The starting design is a 71-residue minibinder that lays two helices against a DUF4907 domain-containing protein from Chitinophaga. All the structures and binding effects here come from computation rather than measurement.

Target sequence: MTKRKLIWAVPVALLLLLAAYRRHLYSSQDADMVQLTVVPFETAGGWGYRVMVDHRSFICQDVIPGIAGNRPFRTKEDAQKVGQAVVEKLMARQRPTMTLTELIKMQVAGVQ

Starting binder: QEEPFHFKGAATPEQLAQAKQVYKEQVKKSKSKKKKKQLAEIFLMYWLSAGGSPDDLSEEEIAELFYYLNQ

A model of the two together, with the target as the first chain:
Amino acid sequence: MTKRKLIWAVPVALLLLLAAYRRHLYSSQDADMVQLTVVPFETAGGWGYRVMVDHRSFICQDVIPGIAGNRPFRTKEDAQKVGQAVVEKLMARQRPTMTLTELIKMQVAGVQ
Amino acid sequence: QEEPFHFKGAATPEQLAQAKQVYKEQVKKSKSKKKKKQLAEIFLMYWLSAGGSPDDLSEEEIAELFYYLNQ
């Protein structure tokens, strides 16, 4: 009875160690990749976004990029959408610029 | 200073300095050469697209970027 329970304890412990090791490898893989997050914020005249690395504000964009006239985003959703597009471009090693055509296609208010 | 082909809404000097400071902190904190390279790539692409000048990077900063980009 006791020996049979000990026999099963070894394979169960091995499975738990393998699961913990796989979680460790998954965590290490995530730690090897830069993680960028978008946080919208309210300005005096509208909205902007921050691109965060860890808990640090790497990019702070308080005006709509790529258009004339230092105008803030009209809505939180627009700031979020554009910030996310910038993050996707950065992660794809592309220039994180936004054209007027892109902003119109994304239905960002106030760009026309 | 005039940058006639730069798109409007380029980053302010303060925003560029903040991005640089965060990049330097993150590469120093990271244990992974792969992550350091990725941080350097992301920072350089942002810096140049946002109107940053190589003249505003110190010799040490340029050397660090070169080192990480070639990992």

The binder's first helix runs along the target strand containing R56, S57, F58 and C60, with hydrogen bonds and salt bridges flanking a nonpolar middle. The second helix covers target V34, F58 and L90 and reaches the loop from R93 to P96. Each mutant is compared with the baseline, meaning the best design so far, and mutations are always in the binder.

The first mutant combines A19Y, K35H and M45Q. A19 rests on target F58, K35 lies along target D32, M33 and V34, and M45 sits against target R93 and Q94. Together the mutations produce much looser predicted binding. Y19 reaches target F58 and I59, H35 loses target M33, and Q45 only grazes its surroundings. Binder F43 and Y46 both come off target F58, and binder Q18 loses its backbone hydrogen bond to target S57. The tyrosine may be crowding its neighbours, but no single mutation can be blamed.

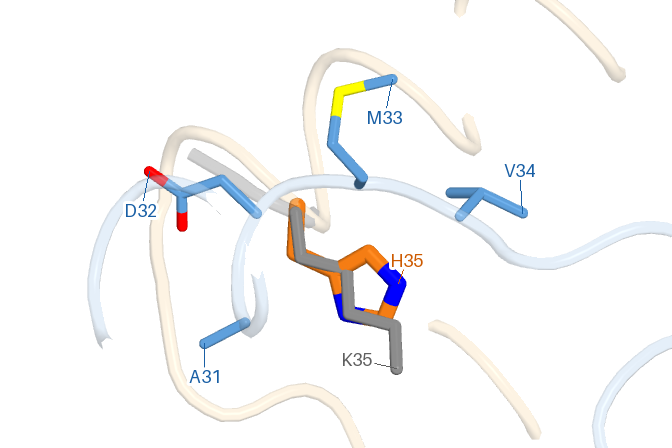
K35H beside target A31, D32, M33 and V34, with the old side chain gray, the new one orange and the target's residues blue. Only one of the repeated predictions is pictured each time, with dashes for its possible hydrogen bonds; the text goes by what most predictions agree on, which may be fewer bonds.

Next is L39V, in the second helix, where the leucine leans on target V34. This lowers predicted affinity. Valine still touches the same residue, so the contacts don't explain the loss. It is shorter and less comfortable in a helix than leucine, and either could matter.

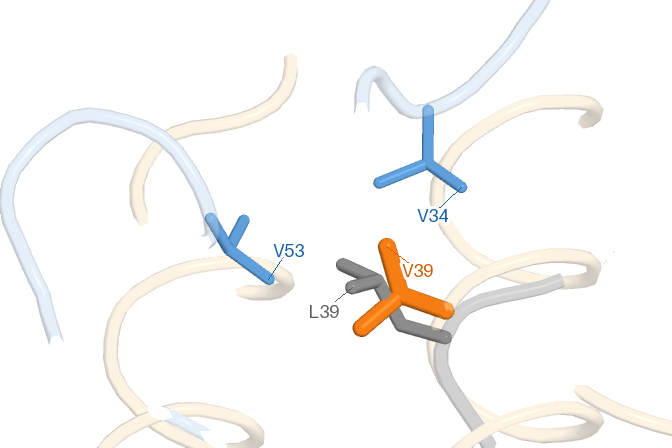
L39V with target V34 and V53.

Q15L, K29E and S32I come as a set. Q15 hydrogen-bonds to target D62 and the backbone of target C60, K29 forms a salt bridge with target D54, and S32 hydrogen-bonds to target D32. The predicted outcome is essentially no change in affinity. The binder repositions, with L15 just brushing target C60 and I32 finding no lasting partner. However, E29 pairs with target R56, binder Q18 gains a hydrogen bond to target S57, and binder V22 meets target V53. These gains may offset the losses.

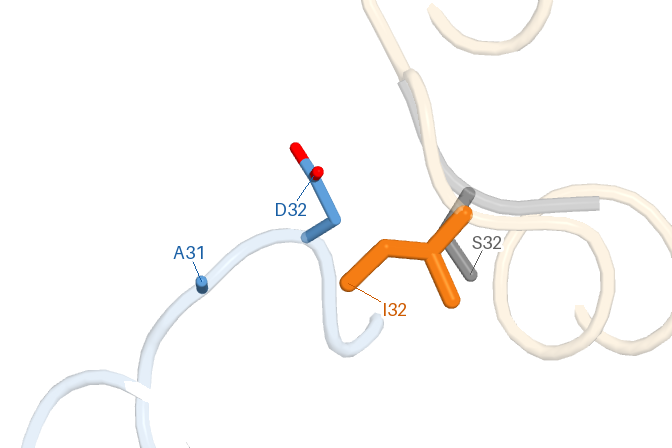
S32I near target A31 and D32.

K8A trims a lysine in the binder's N-terminal loop that only skims target G66. With it in place, the target is predicted to be engaged about as well as by the baseline. Alanine makes no consistent contact, which suggests the lysine side chain contributes little here.

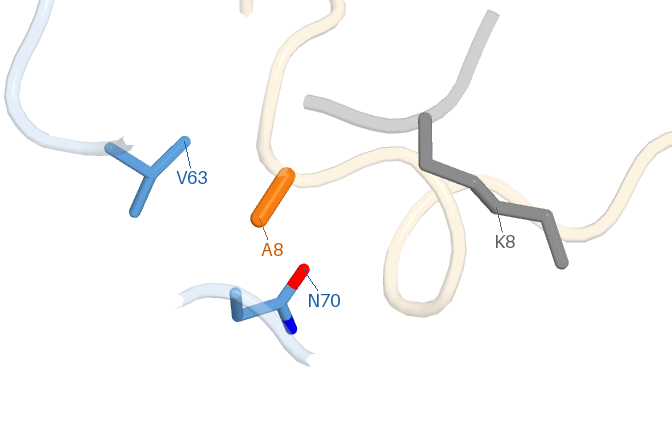
K8A with target V63 and N70, the old binder overlaid on the new pose.

I42E changes a second-helix residue nestled among target V34, F58 and L90. Computed affinity falls sharply. Glutamate keeps only target L90, the binder moves, and its Y46 leaves target F58. The likely problem is that a carboxylate gives up favorable interactions with water to enter this greasy patch and finds no partner there.

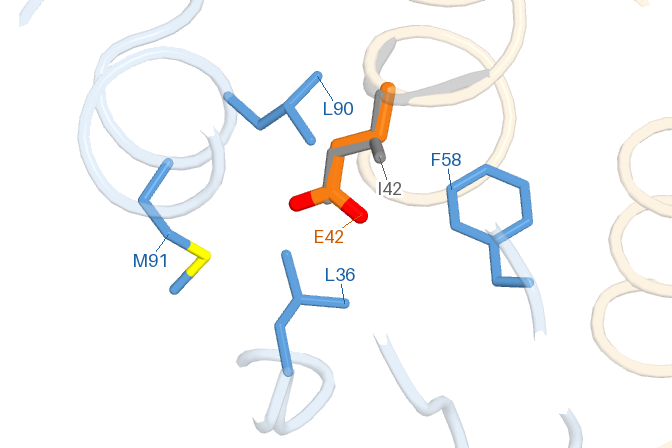
I42E among target L36, F58, L90 and M91, the old binder overlaid on the new pose.

K8L returns to the lysine at the edge of target G66. It produces roughly equivalent binding in the model. Leucine makes only glancing contact with target Y49, Q61 and P65, apparently too little to benefit from being hydrophobic.

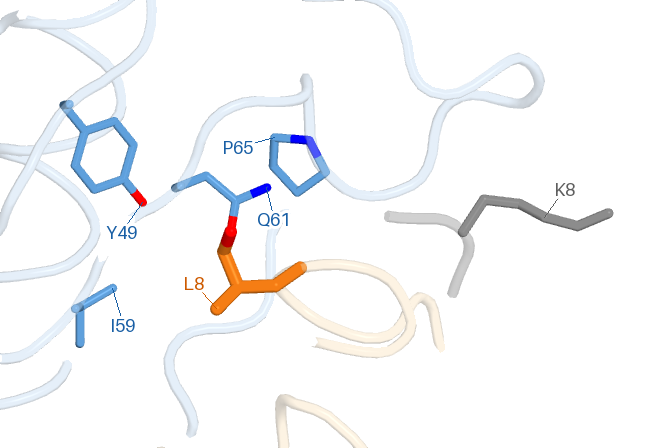
K8L near target Y49, I59, Q61 and P65, the old binder overlaid on the new pose.

I42W puts a large aromatic in place of the isoleucine that touches target V34, F58 and L90. It raises predicted affinity and becomes the baseline. Tryptophan keeps those partners, extends to target L36 and M91, and hydrogen-bonds to the backbone of target L90. The patch seems to have room that isoleucine leaves unfilled, and the indole offers both a broad nonpolar face and an NH donor. Nearby, binder K34 gains a salt bridge to target D32 as binder S32 loses its hydrogen bond there. Binder E41 no longer lies closely against target R93, nor binder Y46 against target F58.

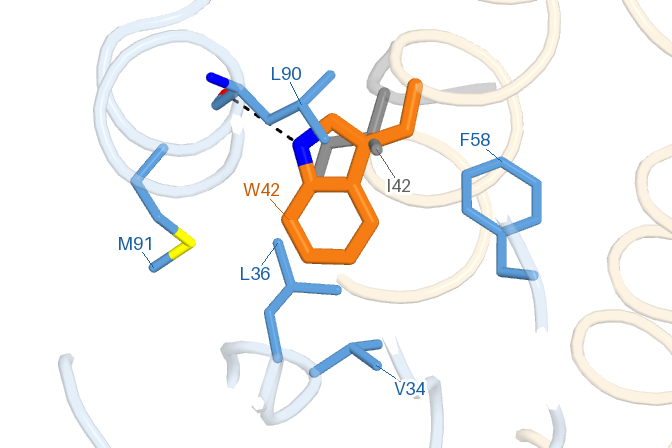
I42W among target V34, L36, F58, L90 and M91.

On that background come Q15H, Q26K and K34Q. Q15 bonds to target C60 and D62, Q26 rests on target V53, and K34 pairs with target D32. The prediction is a large loss of affinity. No reliable binding arrangement emerges, so there are no new contacts to interpret, and the three mutations can't be separated.

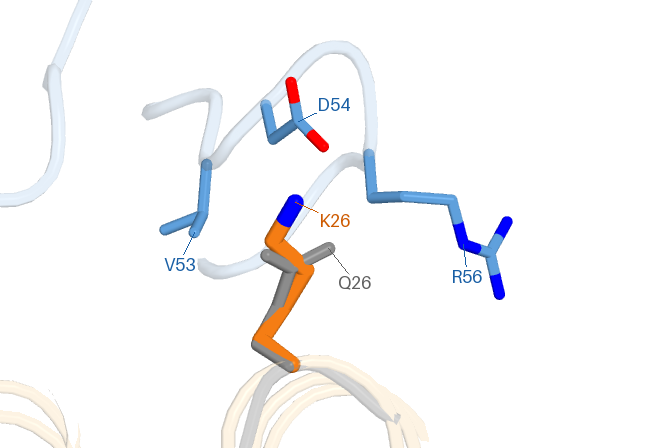
Q26K with target V53, D54 and R56, the mutant overlaid on the earlier design's pose.

Q15K alone replaces the glutamine that lies against target C60 and hydrogen-bonds to its backbone and to target D62. The target is predicted to be engaged worse than by the baseline. Lysine stays against C60 and forms a salt bridge with D62, but the backbone hydrogen bond goes, as does the bridge from binder K34 to target D32. Since the leucine mutant gets by without those hydrogen bonds, albeit with other changes, lysine's length or charge may be part of the trouble.

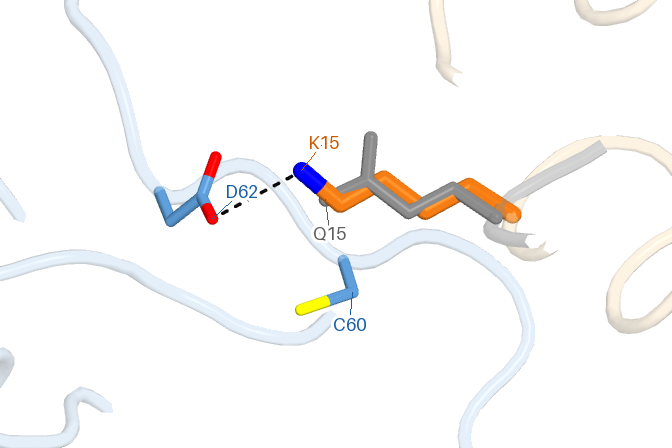
Q15K beside target C60 and D62.

A19M, Q26P and Y46D alter residues that touch target F58, V53 and I59, respectively. Modelled affinity drops steeply, and the binder can't be placed with any confidence. Proline tends to break a helix, and aspartate is a poor match for a hydrophobic neighbour. Both are plausible causes, though neither is tested alone.

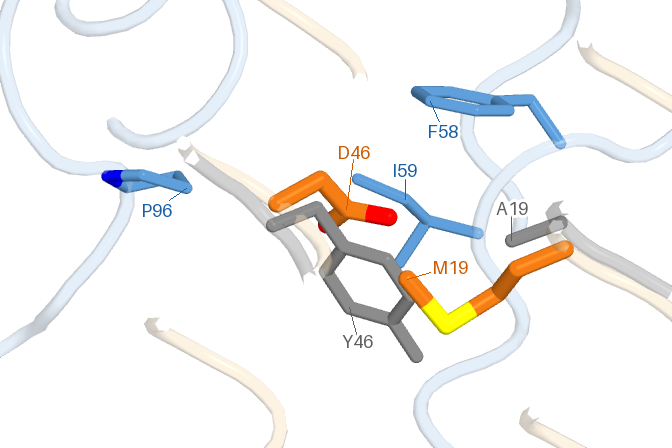
Y46D and A19M with target F58, I59 and P96, the mutant overlaid on the earlier design's pose.

Another mutant joins F7L, A19L and W42M. F7 touches target T97 in the starting design but has no stable partner in this baseline, A19 sits on target F58, and W42 fills the patch around target L90. The set produces about equivalent predicted binding. L7 stays free and L19 keeps target F58. M42 holds target V34, L36 and L90 but gives up F58, M91 and the hydrogen bond. Among other rearrangements, binder Y46 gains a hydrogen bond to target Q61. Methionine may be an adequate nonpolar filler, or the other changes may be compensating for it.

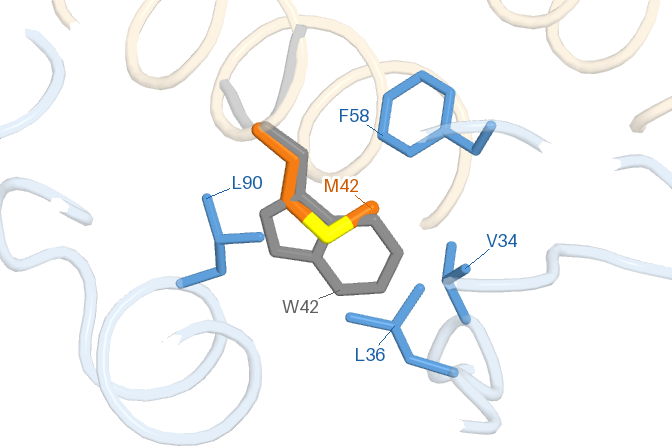
W42M among target V34, L36, F58 and L90, the old binder overlaid on the new pose.

F7L then appears with K35I and M45N, still on the W42 design. F7 has no regular contact, K35 touches target V34, and M45 lies against target R93 and Q94. The combination raises predicted affinity, and all three mutations carry forward. L7 remains unengaged, I35 sits on target V34, and N45 meets target Q94 and R95. Binder L48 also reaches target R95, while binder L39 leaves target V34. The N-terminal loop now docks, with binder K8 against target G66 and binder G9 making a main-chain hydrogen bond with target I67. Isoleucine is a natural partner for valine, and the docked loop probably helps, but the credit belongs to the set.

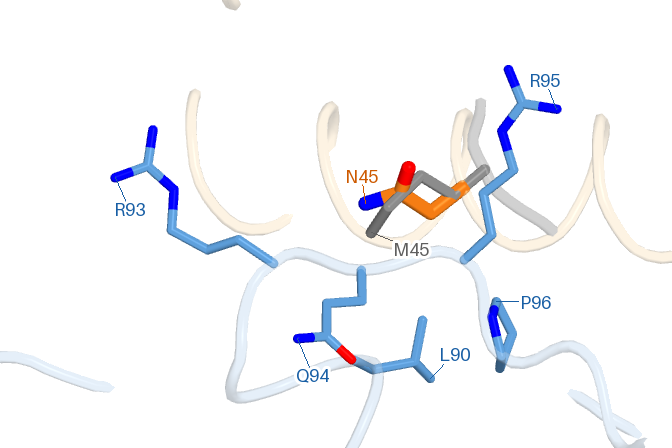
M45N with target L90, R93, Q94, R95 and P96.

Q15K is tried again on this baseline, where the glutamine still bonds to target C60 and D62. Here the predicted outcome is a large loss of affinity. Lysine again bridges to D62 without the C60 hydrogen bond. The binder also changes position, its K8 and G9 lose their main-chain bonds to target G66 and I67, and its N45 leaves target Q94. The penalty may be bigger because there is now a docked loop to dislodge.

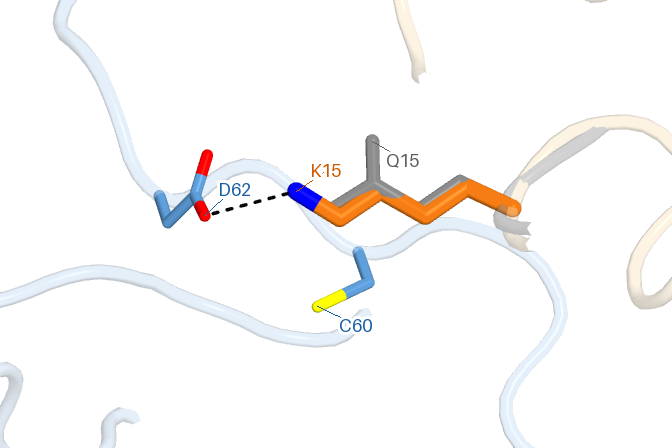
Q15K beside target C60 and D62, the old binder overlaid on the new pose.

H6G removes a loop side chain that has no lasting contact with the target. The target is predicted to be engaged about as well as before. Glycine makes no contact either, and the extra flexibility seems to be tolerated.

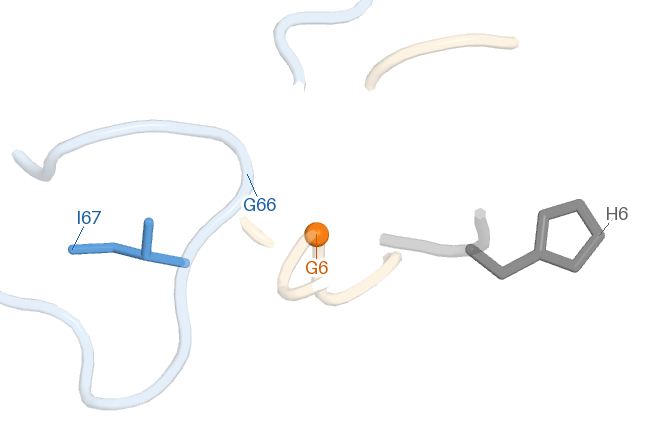
H6G with target G66 and I67, the old binder overlaid on the new pose.

P4K changes another unengaged residue, nearer the N-terminus. Computed affinity is largely preserved. Lysine finds no partner, and the bond from binder G9 to target I67 disappears, suggesting that this bond isn't essential by itself.

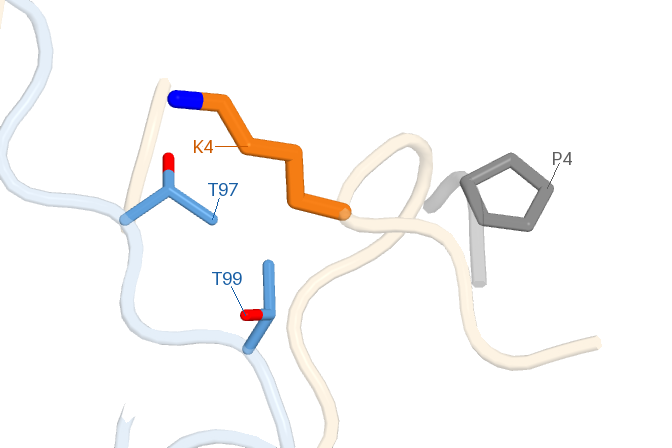
P4K with target T97 and T99.

Y46F takes the hydroxyl off the tyrosine that rests on target I59. It produces looser predicted binding. The ring still meets I59, but the binder settles differently, and its K8 and G9 lose their backbone bonds to target G66 and I67. The hydroxyl has no evident hydrogen bond to the target in the baseline, so any role in positioning the binder is a guess.

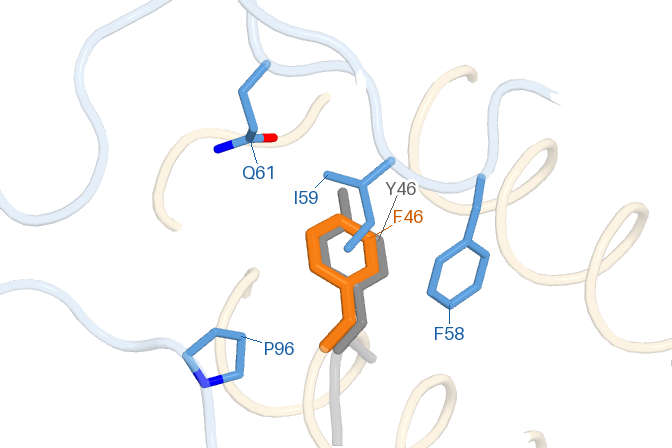
Y46F among target F58, I59, Q61 and P96.

Q18N shortens the first-helix residue that hydrogen-bonds to the backbone of target S57. This keeps predicted affinity near baseline. Asparagine makes the same bond, so either amide appears to reach. Target F58 gains contact with binder Y46 and loses it with binder W42.

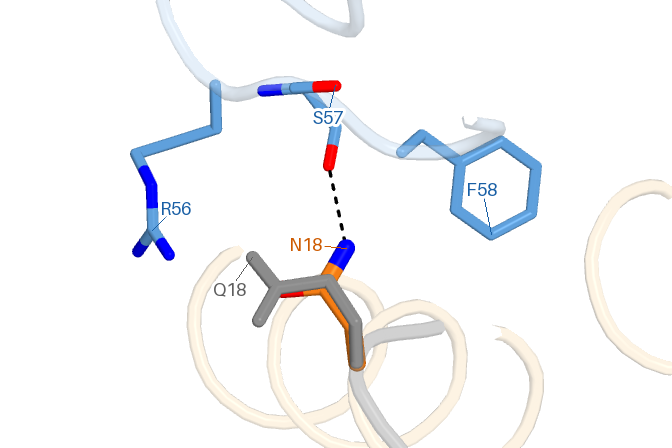
Q18N beside target R56, S57 and F58.

The best design overall carries F7L, K35I, I42W and M45N. It has a confidently modelled interface and is predicted to bind better than the start.

Final binder: QEEPFHLKGAATPEQLAQAKQVYKEQVKKSKSKKIKKQLAEWFLNYWLSAGGSPDDLSEEEIAELFYYLNQ

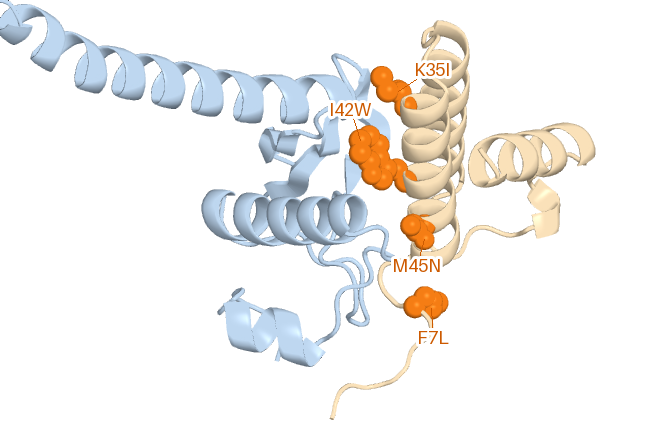
The whole final complex, with the target pale blue, the binder pale orange and the side chains that differ from the start as orange spheres.

For this target, the predictions favor a large hydrophobic side chain at binder position 42, filling the patch of target V34, L36, F58, L90 and M91. Tryptophan is best supported, and glutamate is strongly disfavored. Around it, the favored design has small or nonpolar residues (A19, V22, F43) on target F58, and tyrosine rather than phenylalanine at 46, against target I59. Leucine does better than valine at 39. I35 on target V34 and N45 by target Q94 and R95 are supported only as a package with L7.

Along the target's strand, the predictions favor keeping glutamine at binder position 15 for target C60 and D62, and avoiding lysine there despite its salt bridge. Either amide works at 18 for target S57. Binder E25, K29 and E41 pair with target R56, D54 and R93, though none is tested alone. Side chains at binder positions 4, 6 and 8 look forgiving, but in the best design it seems worth keeping that loop's backbone against target G66 and I67.